Antibody Fv substitutions against a Bradyrhizobium DUF6894 protein

A phenylalanine on a strand was the only aromatic residue of the site, which also took in an acidic loop and one face of a helix. The target was a DUF6894 domain-containing protein from an unclassified Bradyrhizobium, possibly a single domain of it. Every structure and every effect on binding described here was computed, and none was measured.

Target sequence: MPRYYFDVREAGSLAVDEEGIELLDIEAAQEAAARSLVDMARDALRRNSGDSTPHNLAIEVRDVAGPLLQAKFTVAADRPIR

Starting antibody Fv: VH: QVQLQESGPGLVKPSETLSLTCTVSGGSIRPPLRSWGWIRQPPGKGLEWIGSILSSGSANYNPSLKSRVTISVDTSKNQFSLKMNSMTAADTAVYYCARGGGYLGSASDYIFGASLDYWGQGTLVTVSS VL: QSALTQPPSVSGAPGQRVAISCTGSSANIGAGYPVHWYQQLPRTAPKLLIYGNSRRASGVPDRFSGSQSGTSASLVITGLQPEDEADYFCQSYDSSLSAAVFGTGTKVTVL

Here is the predicted structure of the unmutated complex.
């Protein structure tokens, strides 16, 4: 089974996944990245409750040949005048 | 090579709180798709899953223990920990920390059925007055 | 009652085949949750042997094999060696318990 690496980018800082995980195919890797991103984004929003600064999180998926896909999460709030 | 090591007291008085820490070396606790777990084994008996935590801080607990267990993670120290309140003699066991999810191989949920590919050597915790 | 049941012991002579059953239910193995197997040598931590029903962990000899059918799983050791004398545990997830569950354990004795 192919081995995929899931690097985490948060506010420009990169946490490299040096070990990787074997998954069935790229579709499985995309699903895993999306699920993990939702969990990380939820917890990041809890820690930064009330902060108006945009929150940028990404999981950068690669294999031995290089980059494959990126899953991004960005939260920004525009406050309308009412 | 990922290595896990339990640390904490080997003796706890009845009704007191057990506090254990697992230090991860040779790899990072931050990457997704891994879970970090606590398992115990009473002397001469089988294995019982206590709970696990993701690097995000999301924890799952064995419902039979949930009311008195807290698992936490500190990614800056590359550690995760176990607190178990109201200890009794029945809680005397070897306590292991372990990593889940390094070998998923399939579409299996890494949170709810992960294989435990690295284990600490275990620490005996005795509950005695 | 344990969610995953194993025979308490099995034995065989060197070179023989032994099989260890792991009997579950529709809430765990029967629900499609994978089965993993661990070897525990005396006074040591468990070691991952088989994951995802049938895949060998790194460094595990090919005389170890796993399978799953229905609500049960099996670990087979062929060419039994003296160093295989250990306790063996299966593991899965149980949706009704909302927990990872270990089997009751099997002691393998090499005669």
């Amino acid at each position: 089974m192919p081995r995929y690496y899931f690097d985490v980018r948060e506010a420009g800082s990169l946490a490299v996944d040096e070990e990787g995980i074997e998954l069935l195919d790229i579709e499985a890797a995309q699903e895993a990245a999306a699920r993990s991103l939702v969990d990380m984004a939820r917890d990041a929003l809890r820690r930064n409750s009330g902060d108006s600064t945009p929150h940028n999180l990404a999981i950068e998926v690669r294999d031995v040949a290089g980059p494959l896909l990126q899953a991004k999460f960005t939260v920004a709030a525009d406050r309308p005048i009412r | 090579q990922v290595q896990l090591q339990e640390s904490g007291p080997g003796l706890v008085k009845p009704s007191e709180t057990l506090s254990l820490t697992c230090t991860v070396s040779g790899g990072s606790i931050r990457p997704p798709l891994r879970s970090w777990g606590w398992i115990r084994q009473p002397p001469g008996k089988g294995l019982e899953w206590i709970g696990s935590i993701l690097s995000s801080g999301s924890a799952n607990y064995n419902p039979s223990l949930k009311s008195r267990v807290t698992i936490s993670v500190d990614t800056s120290k590359n550690q995760f920990s176990l607190k178990m309140n109201s200890m009794t003699a029945a809680d005397t066991a070897v306590y292991y920390c372990a990593r889940g999810g390094g070998y998923l191989g399939s579409a299996s949920d890494y949170i709810f059925g992960a294989s435990l590919d690295y284990w600490g050597q275990g620490t005996l915790v005795t509950v005695s007055s | 009652q344990s969610a995953l049941t194993q025979p308490p012991s099995v034995s065989g002579a060197p070179g023989q085949r032994v099989a260890i059953s792991c009997t579950g239910s529709s809430a765990n193995i029967g629900a499609g949750y994978p089965v993993h197997w661990y070897q525990q040598l005396p006074r040591t931590a468990p070691k991952l042997l088989i994951y995802g029903n049938s895949r060998r962990a790194s460094g595990v000899p090919d005389r170890f094999s796993g399978s799953q059918s229905g609500t049960s799983a099996s670990l087979v050791i062929t060419g039994l060696q003296p160093e295989d004398e250990a306790d063996y545990f299966c593991q899965s997830y149980d949706s009704s318990l909302s927990a990872a569950v270990f089997g009751t354990g099997t002691k393998v004795t090499v005669l």

Binder residues are marked HC (heavy chain) or LC (light chain), and unmarked residues belong to the target. Numbering is sequential along each chain.

In the starting model, HC Pro32 and HC Leu33 of CDR-H1 rested on Phe6. In the acidic loop, HC Arg34 formed salt bridges with Asp17 and Glu19, HC Arg99 paired with Glu19, and LC Tyr51 hydrogen-bonded to Glu22. CDR-H2 met the helix at Met40 and Asp43.

Round 1. Arginine in place of HC Gly57, with isoleucine in place of HC Gly105, was superior to the start by the score. Both glycines had only grazed the target. HC Arg57 formed a salt bridge with Asp43 and lay against Arg47 despite their like charges, while HC Ile105 in CDR-H3 leaned on Met1. Either new contact could have supplied the gain, and both substitutions were carried forward.

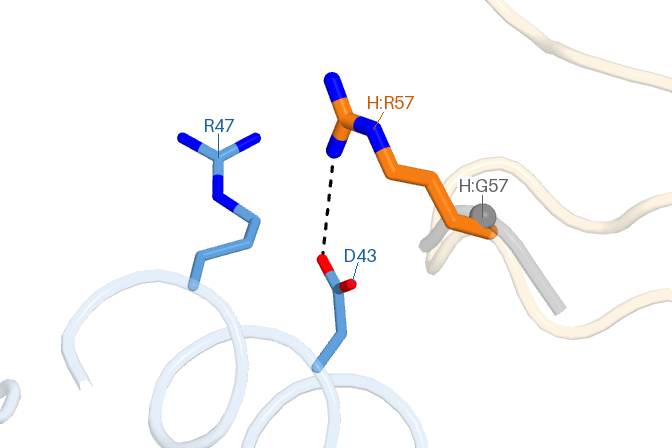
Arginine in place of HC Gly57 near Asp43 and Arg47, with the old residue gray, the new one orange and the target's residues blue. These views use one predicted model apiece and draw its polar contacts as dashes; the text follows the consensus of the predictions, so the two can differ.

Round 2. Lysine in place of HC Ser56 proved inferior to the best design so far. The serine had sat against Met40, whereas the lysine only brushed Asp43. New hydrogen bonds to Asp39 from HC Arg57 and HC Tyr110 did not compensate. A long, charged side chain probably fitted poorly beside the methionine, even with acids nearby.

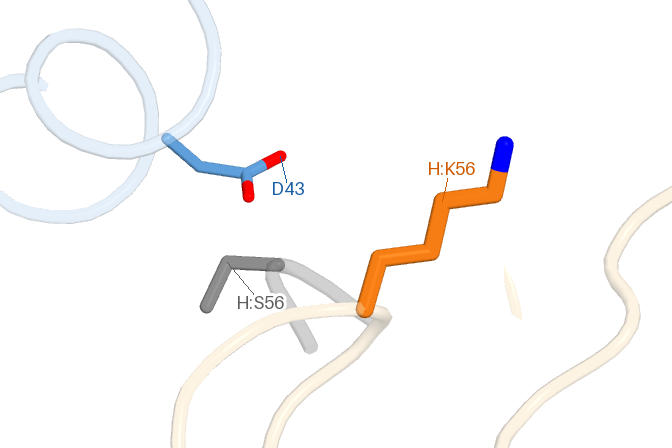
Lysine in place of HC Ser56 near Asp43, with the old binder laid onto the new pose.

Round 3. With arginine in place of HC Leu33 and asparagine in place of HC Gly101, the design was far inferior by the score. The leucine had nestled among Phe6, Ile21 and Ala32, and the glycine had just reached Ile21. The variant could not be placed reliably on the target. Burying a charge in that nonpolar patch would be costly, although the asparagine may have shared the blame.

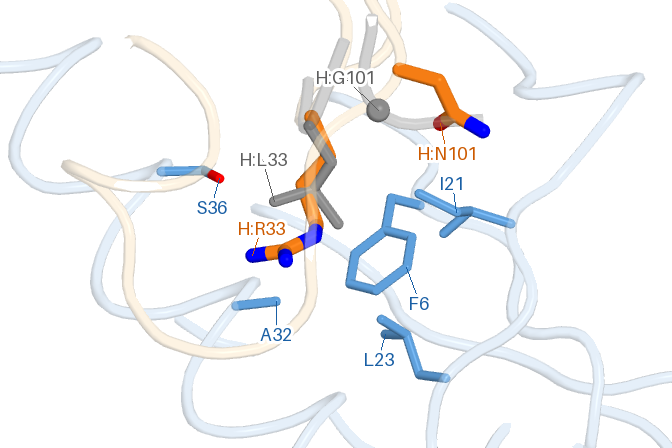
Arginine in place of HC Leu33 and asparagine in place of HC Gly101, with Phe6, Ile21, Leu23, Ala32 and Ser36.

Round 4. Glycine in place of HC Ser58 and arginine in place of HC Tyr110 gave a far inferior score. Neither original residue had made much contact. The glycine skimmed Asp43 and Arg46, and the arginine gained a salt bridge with Asp39, while HC Arg57 exchanged one like-charged neighbor, Arg47, for another, Arg42. These contacts did not explain so large a drop.

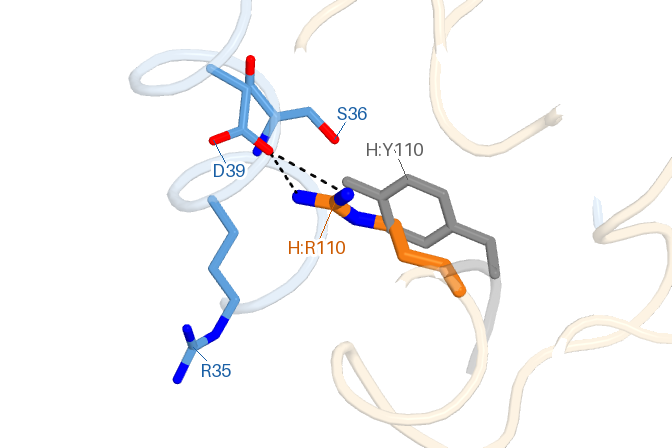
Arginine in place of HC Tyr110, with Arg35, Ser36 and Asp39.

Round 5. Isoleucine in place of LC Arg55 left the score essentially level. The CDR-L2 arginine had made only glancing contact with Met1 and Leu24, and the isoleucine made none that lasted. This peripheral position appeared to contribute little, and the arginine stayed.

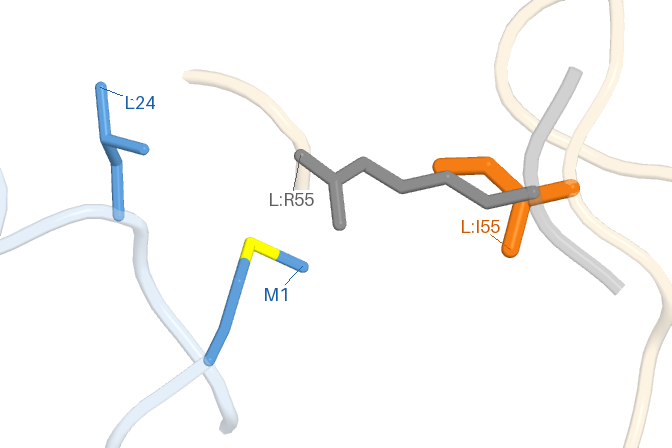
Isoleucine in place of LC Arg55, with Met1 and Leu24.

Round 6. Tyrosine in place of HC Ser56, together with isoleucine in place of HC Ser108, was inferior by the score. The tyrosine spread over Asp39, Met40 and Asp43, but the isoleucine lost the serine's contact with Arg35. HC Arg57 gained a salt bridge with Asp39, while HC Arg34 lost its bridge with Asp17 and came near Arg3. Extra bulk on the helix may have disturbed the fit at the acidic loop.

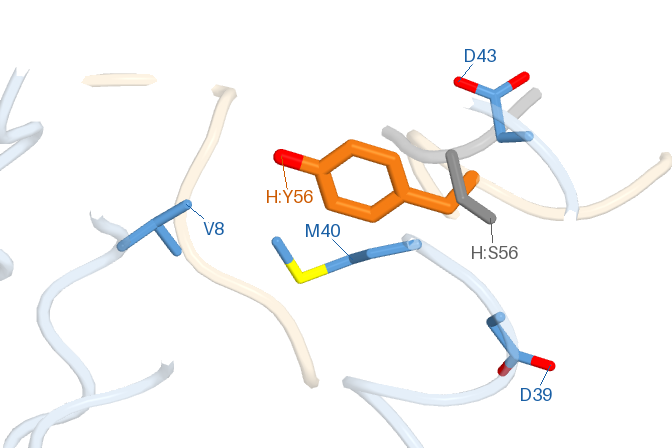
Tyrosine in place of HC Ser56, with Val8, Asp39, Met40 and Asp43.

Round 7. Aspartate in place of HC Tyr118 produced an inferior score. The tyrosine had lightly touched Glu19, and the aspartate had no lasting target contact. A backbone hydrogen bond appeared between HC Gly102 and Glu22 without rescuing the design. Negative charge was plausibly unwelcome so near the acidic loop.

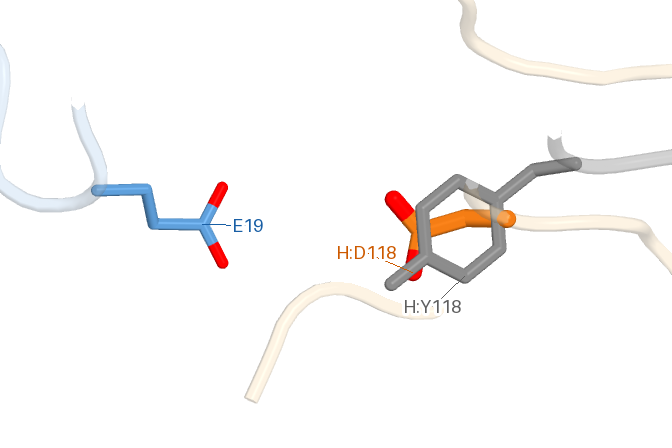
Aspartate in place of HC Tyr118, with Glu19.

Round 8. Isoleucine in place of HC Arg30 and threonine in place of HC Ser56 made a design superior by the score. Where the arginine had grazed Ala15, the isoleucine settled on both Ala15 and Val8, though HC Pro32 lost contact with Val8. The threonine kept Met40, added contact with Asp39 and Asp43, and hydrogen-bonded to Asp39. Both branched side chains seemed to suit their surfaces, but their shares of the gain could not be separated. This became the best design so far.

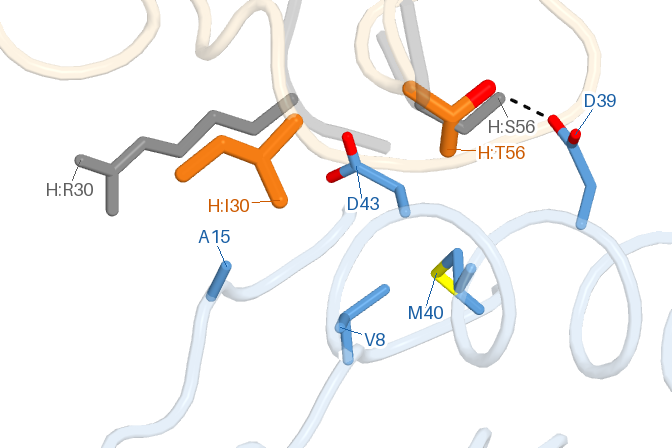
Isoleucine in place of HC Arg30 and threonine in place of HC Ser56, with Val8, Ala15, Asp39, Met40 and Asp43.

Round 9. Histidine in place of HC Arg34, combined with lysine in place of HC Thr56, was far inferior by the score. The arginine had paired with Asp17, hydrogen-bonded to the Gly20 backbone and rested on Ile21, while the threonine had sat on the helix. No dependable pose emerged. Histidine, shorter and mostly neutral, was unlikely to fill the arginine's roles, but lysine at HC position 56 had already been unfavorable alone.

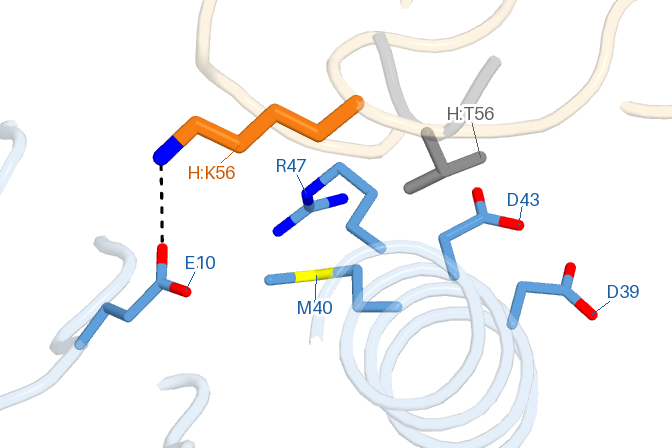
Lysine in place of HC Thr56, with Glu10, Asp39, Met40, Asp43 and Arg47.

Round 10. Phenylalanine in place of both HC Ile30 and HC Tyr110 yielded a far inferior score. HC Phe30 still covered Val8 and Ala15, and HC Phe110 brushed Ser36 as the tyrosine had. Elsewhere, HC Arg34 lost Asp17 and approached Arg3, and HC Thr56 lost both its Asp39 hydrogen bond and its contact with Asp43. The larger ring in CDR-H1 may have shifted the binder, though the missing tyrosine hydroxyl could also have mattered.

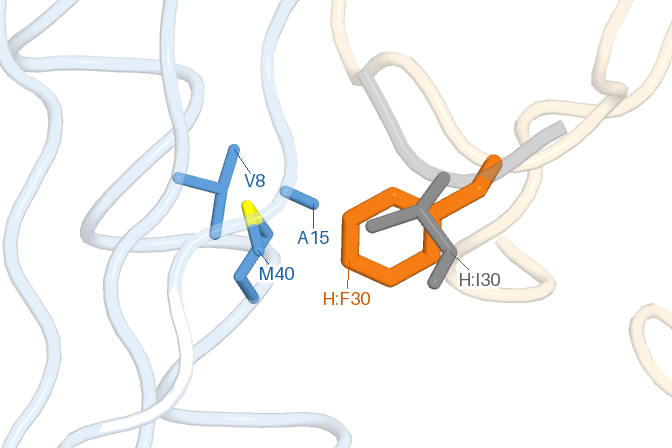
Phenylalanine in place of HC Ile30, with Val8, Ala15 and Met40.

Round 11. The score was far inferior with aspartate in place of HC Arg34 and valine in place of HC Leu104. The arginine had engaged Asp17, Gly20 and Ile21, and the leucine had lain on Leu23. The variant's position on the target was uncertain. An acid facing Asp17 and Glu19 would be expected to repel them, and the shorter valine may have added to the loss.

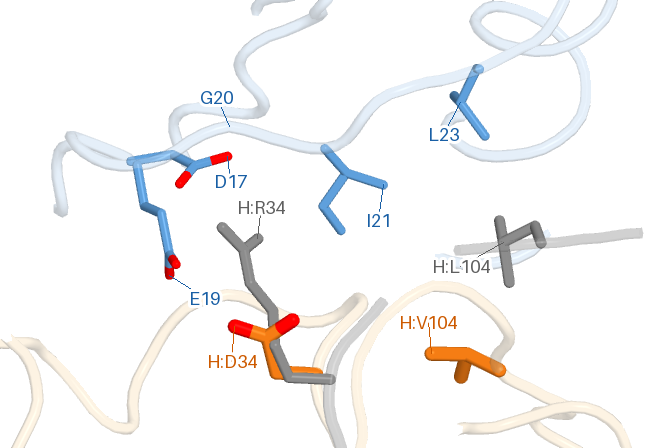
Aspartate in place of HC Arg34 and valine in place of HC Leu104, laid onto the earlier design's pose beside Asp17, Glu19, Gly20, Ile21 and Leu23.

Round 12. Threonine in place of HC Arg57 and serine in place of HC Ala107 were together far inferior by the score. The threonine gave up the Asp43 salt bridge and only skimmed Asp43 and Arg46. The serine lost the alanine's contacts with Glu31 and Ala32, and HC Thr56 no longer hydrogen-bonded to Asp39. Losing contact at two places along the helix probably accounted for the drop.

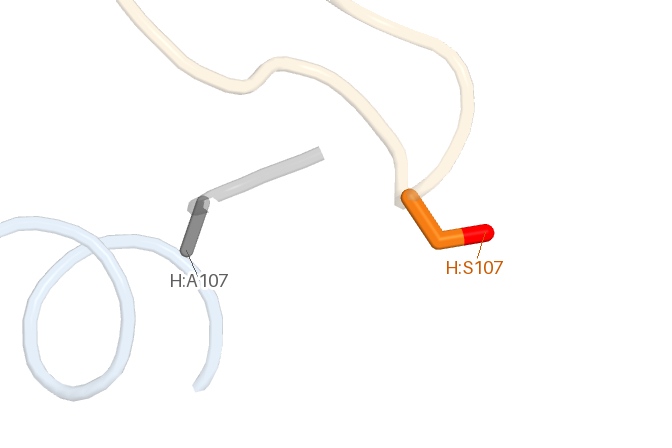
Serine in place of HC Ala107, with the old binder laid onto the new pose and no target residue close enough to be drawn.

Round 13. Valine in place of HC Gly101 was superior by the score. The glycine had held no lasting contact, whereas the valine pressed against Ile21, alongside HC Leu33 and HC Arg34. Covering more of this nonpolar side chain apparently outweighed three losses: the HC Thr56 hydrogen bond to Asp39, HC Leu104 on Leu23 and HC Ala107 on Glu31. The valine joined the best design so far.

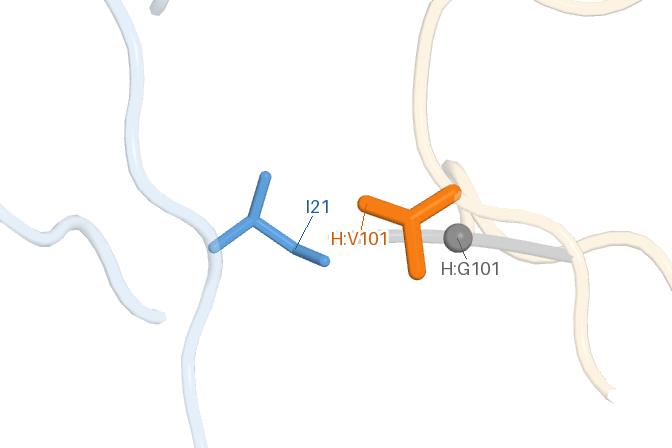
Valine in place of HC Gly101, with Ile21.

Round 14. Glutamate in place of HC Arg57 was inferior by the score. The salt bridge with Asp43 gave way to two negative charges side by side. Although the arginine had been close to the like-charged Arg47, this single substitution suggested that complementing Asp43 mattered more.

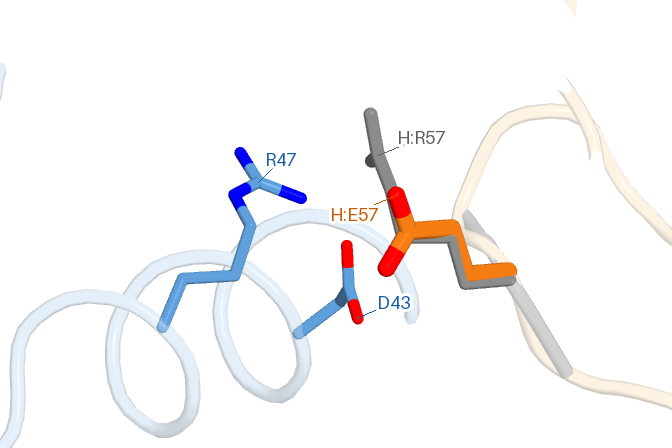
Glutamate in place of HC Arg57, with Asp43 and Arg47.

Round 15. Lysine in place of HC Pro31 left the design far inferior by the score. The proline had rested on Asp17, and the lysine formed salt bridges with both Asp17 and Glu19. However, HC Arg34 switched from Asp17 to Glu19, and HC Ile30 came off Val8 and Ala15. The lysine seemed to compete for an acid that already had a partner, and losing the rigid proline may have loosened CDR-H1.

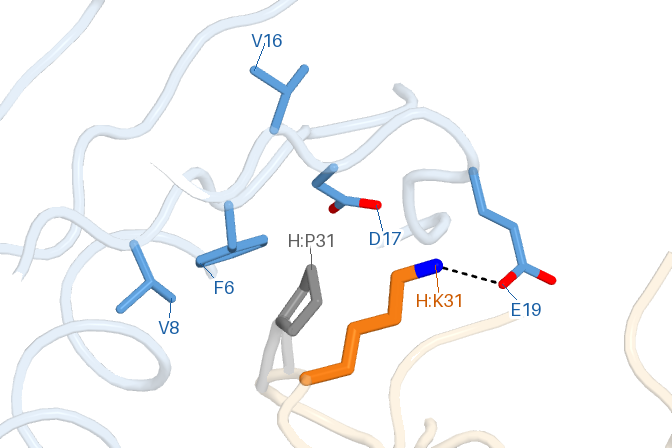
Lysine in place of HC Pro31, with Phe6, Val8, Val16, Asp17 and Glu19.

Round 16. Valine in place of HC Pro31 also gave an inferior score, though by less. It kept the contact with Asp17, but HC Ile30 yielded Val8 to HC Pro32, and HC Arg34 lost contact with Ile21. Since both replacements disturbed the same neighbors, the proline probably served to shape the loop.

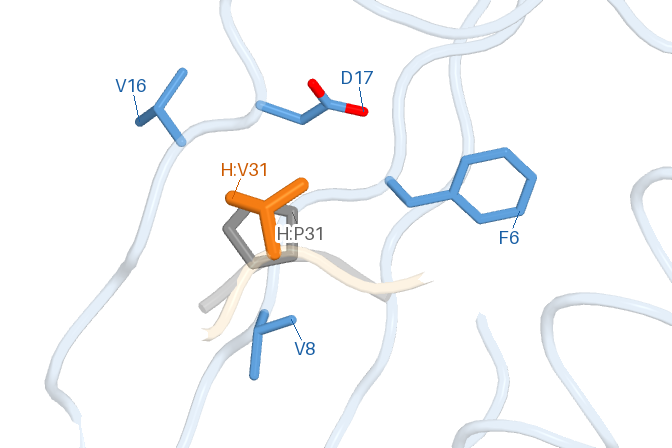
Valine in place of HC Pro31, with Phe6, Val8, Val16 and Asp17.

Round 17. Lysine in place of HC Arg34, with arginine in place of LC Tyr51, was far inferior by the score. The lysine preserved the Asp17 salt bridge but lost the Gly20 hydrogen bond and the contact with Ile21. LC Arg51 replaced the framework tyrosine's hydrogen bond to Glu22 with a salt bridge, and LC Arg55 paired with Glu22 too. Charge alone seemed unable to replace arginine's flat, hydrogen-bonding guanidinium group, although the LC substitution could also have been responsible.

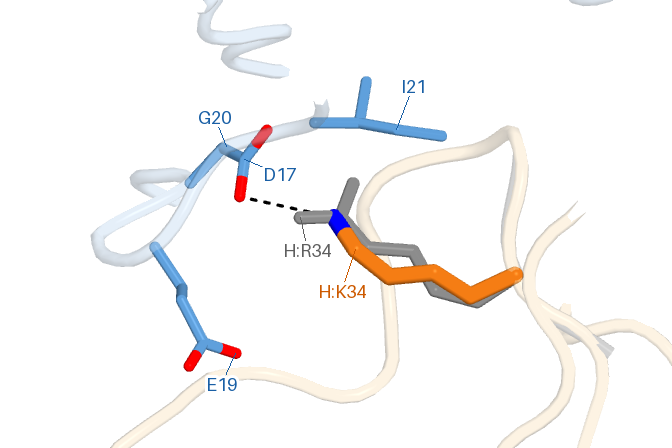
Lysine in place of HC Arg34, with Asp17, Glu19, Gly20 and Ile21.

The best design overall came from round 13 and carried HC Ile30, HC Thr56, HC Arg57, HC Val101 and HC Ile105. It was far superior to the start by the score, and its interface was predicted with confidence.

Final antibody Fv: VH: QVQLQESGPGLVKPSETLSLTCTVSGGSIIPPLRSWGWIRQPPGKGLEWIGSILSTRSANYNPSLKSRVTISVDTSKNQFSLKMNSMTAADTAVYYCARGVGYLISASDYIFGASLDYWGQGTLVTVSS VL: QSALTQPPSVSGAPGQRVAISCTGSSANIGAGYPVHWYQQLPRTAPKLLIYGNSRRASGVPDRFSGSQSGTSASLVITGLQPEDEADYFCQSYDSSLSAAVFGTGTKVTVL

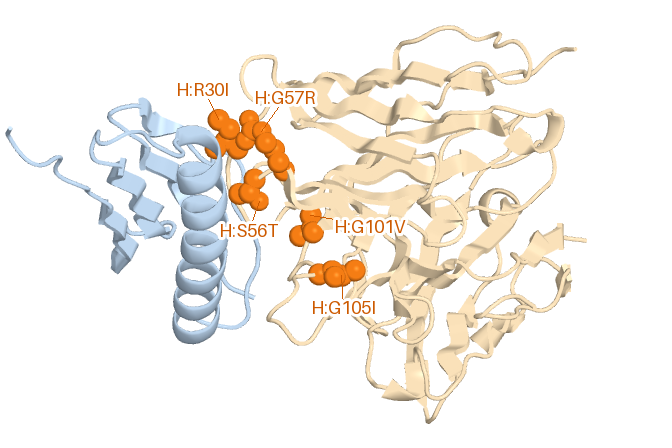
The whole final complex, with the target pale blue, the binder pale orange and the side chains that differ from the start as orange spheres.

Against this target, the predictions favored a nonpolar center: HC Pro32 and HC Leu33 on Phe6, with a small branched residue at HC position 101 on Ile21. They favored proline at HC position 31 and, with less certainty, isoleucine at HC position 30 over Val8 and Ala15.

At the acidic loop, the favored design kept HC Arg34 on Asp17 and the Gly20 backbone, HC Arg99 and HC Tyr118 on Glu19, and LC Tyr51 on Glu22. Every variant lacking HC Arg34 was far inferior, though each carried a second substitution. On the helix, the predictions preferred a small hydroxyl-bearing residue at HC position 56 against Met40, and arginine at HC position 57 for Asp43.

The predictions argued against acids facing Asp43 or the acidic loop, charge in the Phe6 patch, and long or bulky side chains at HC position 56. Extra salt bridges were no guarantee of improvement, and they accompanied inferior scores when they came at the expense of existing contacts.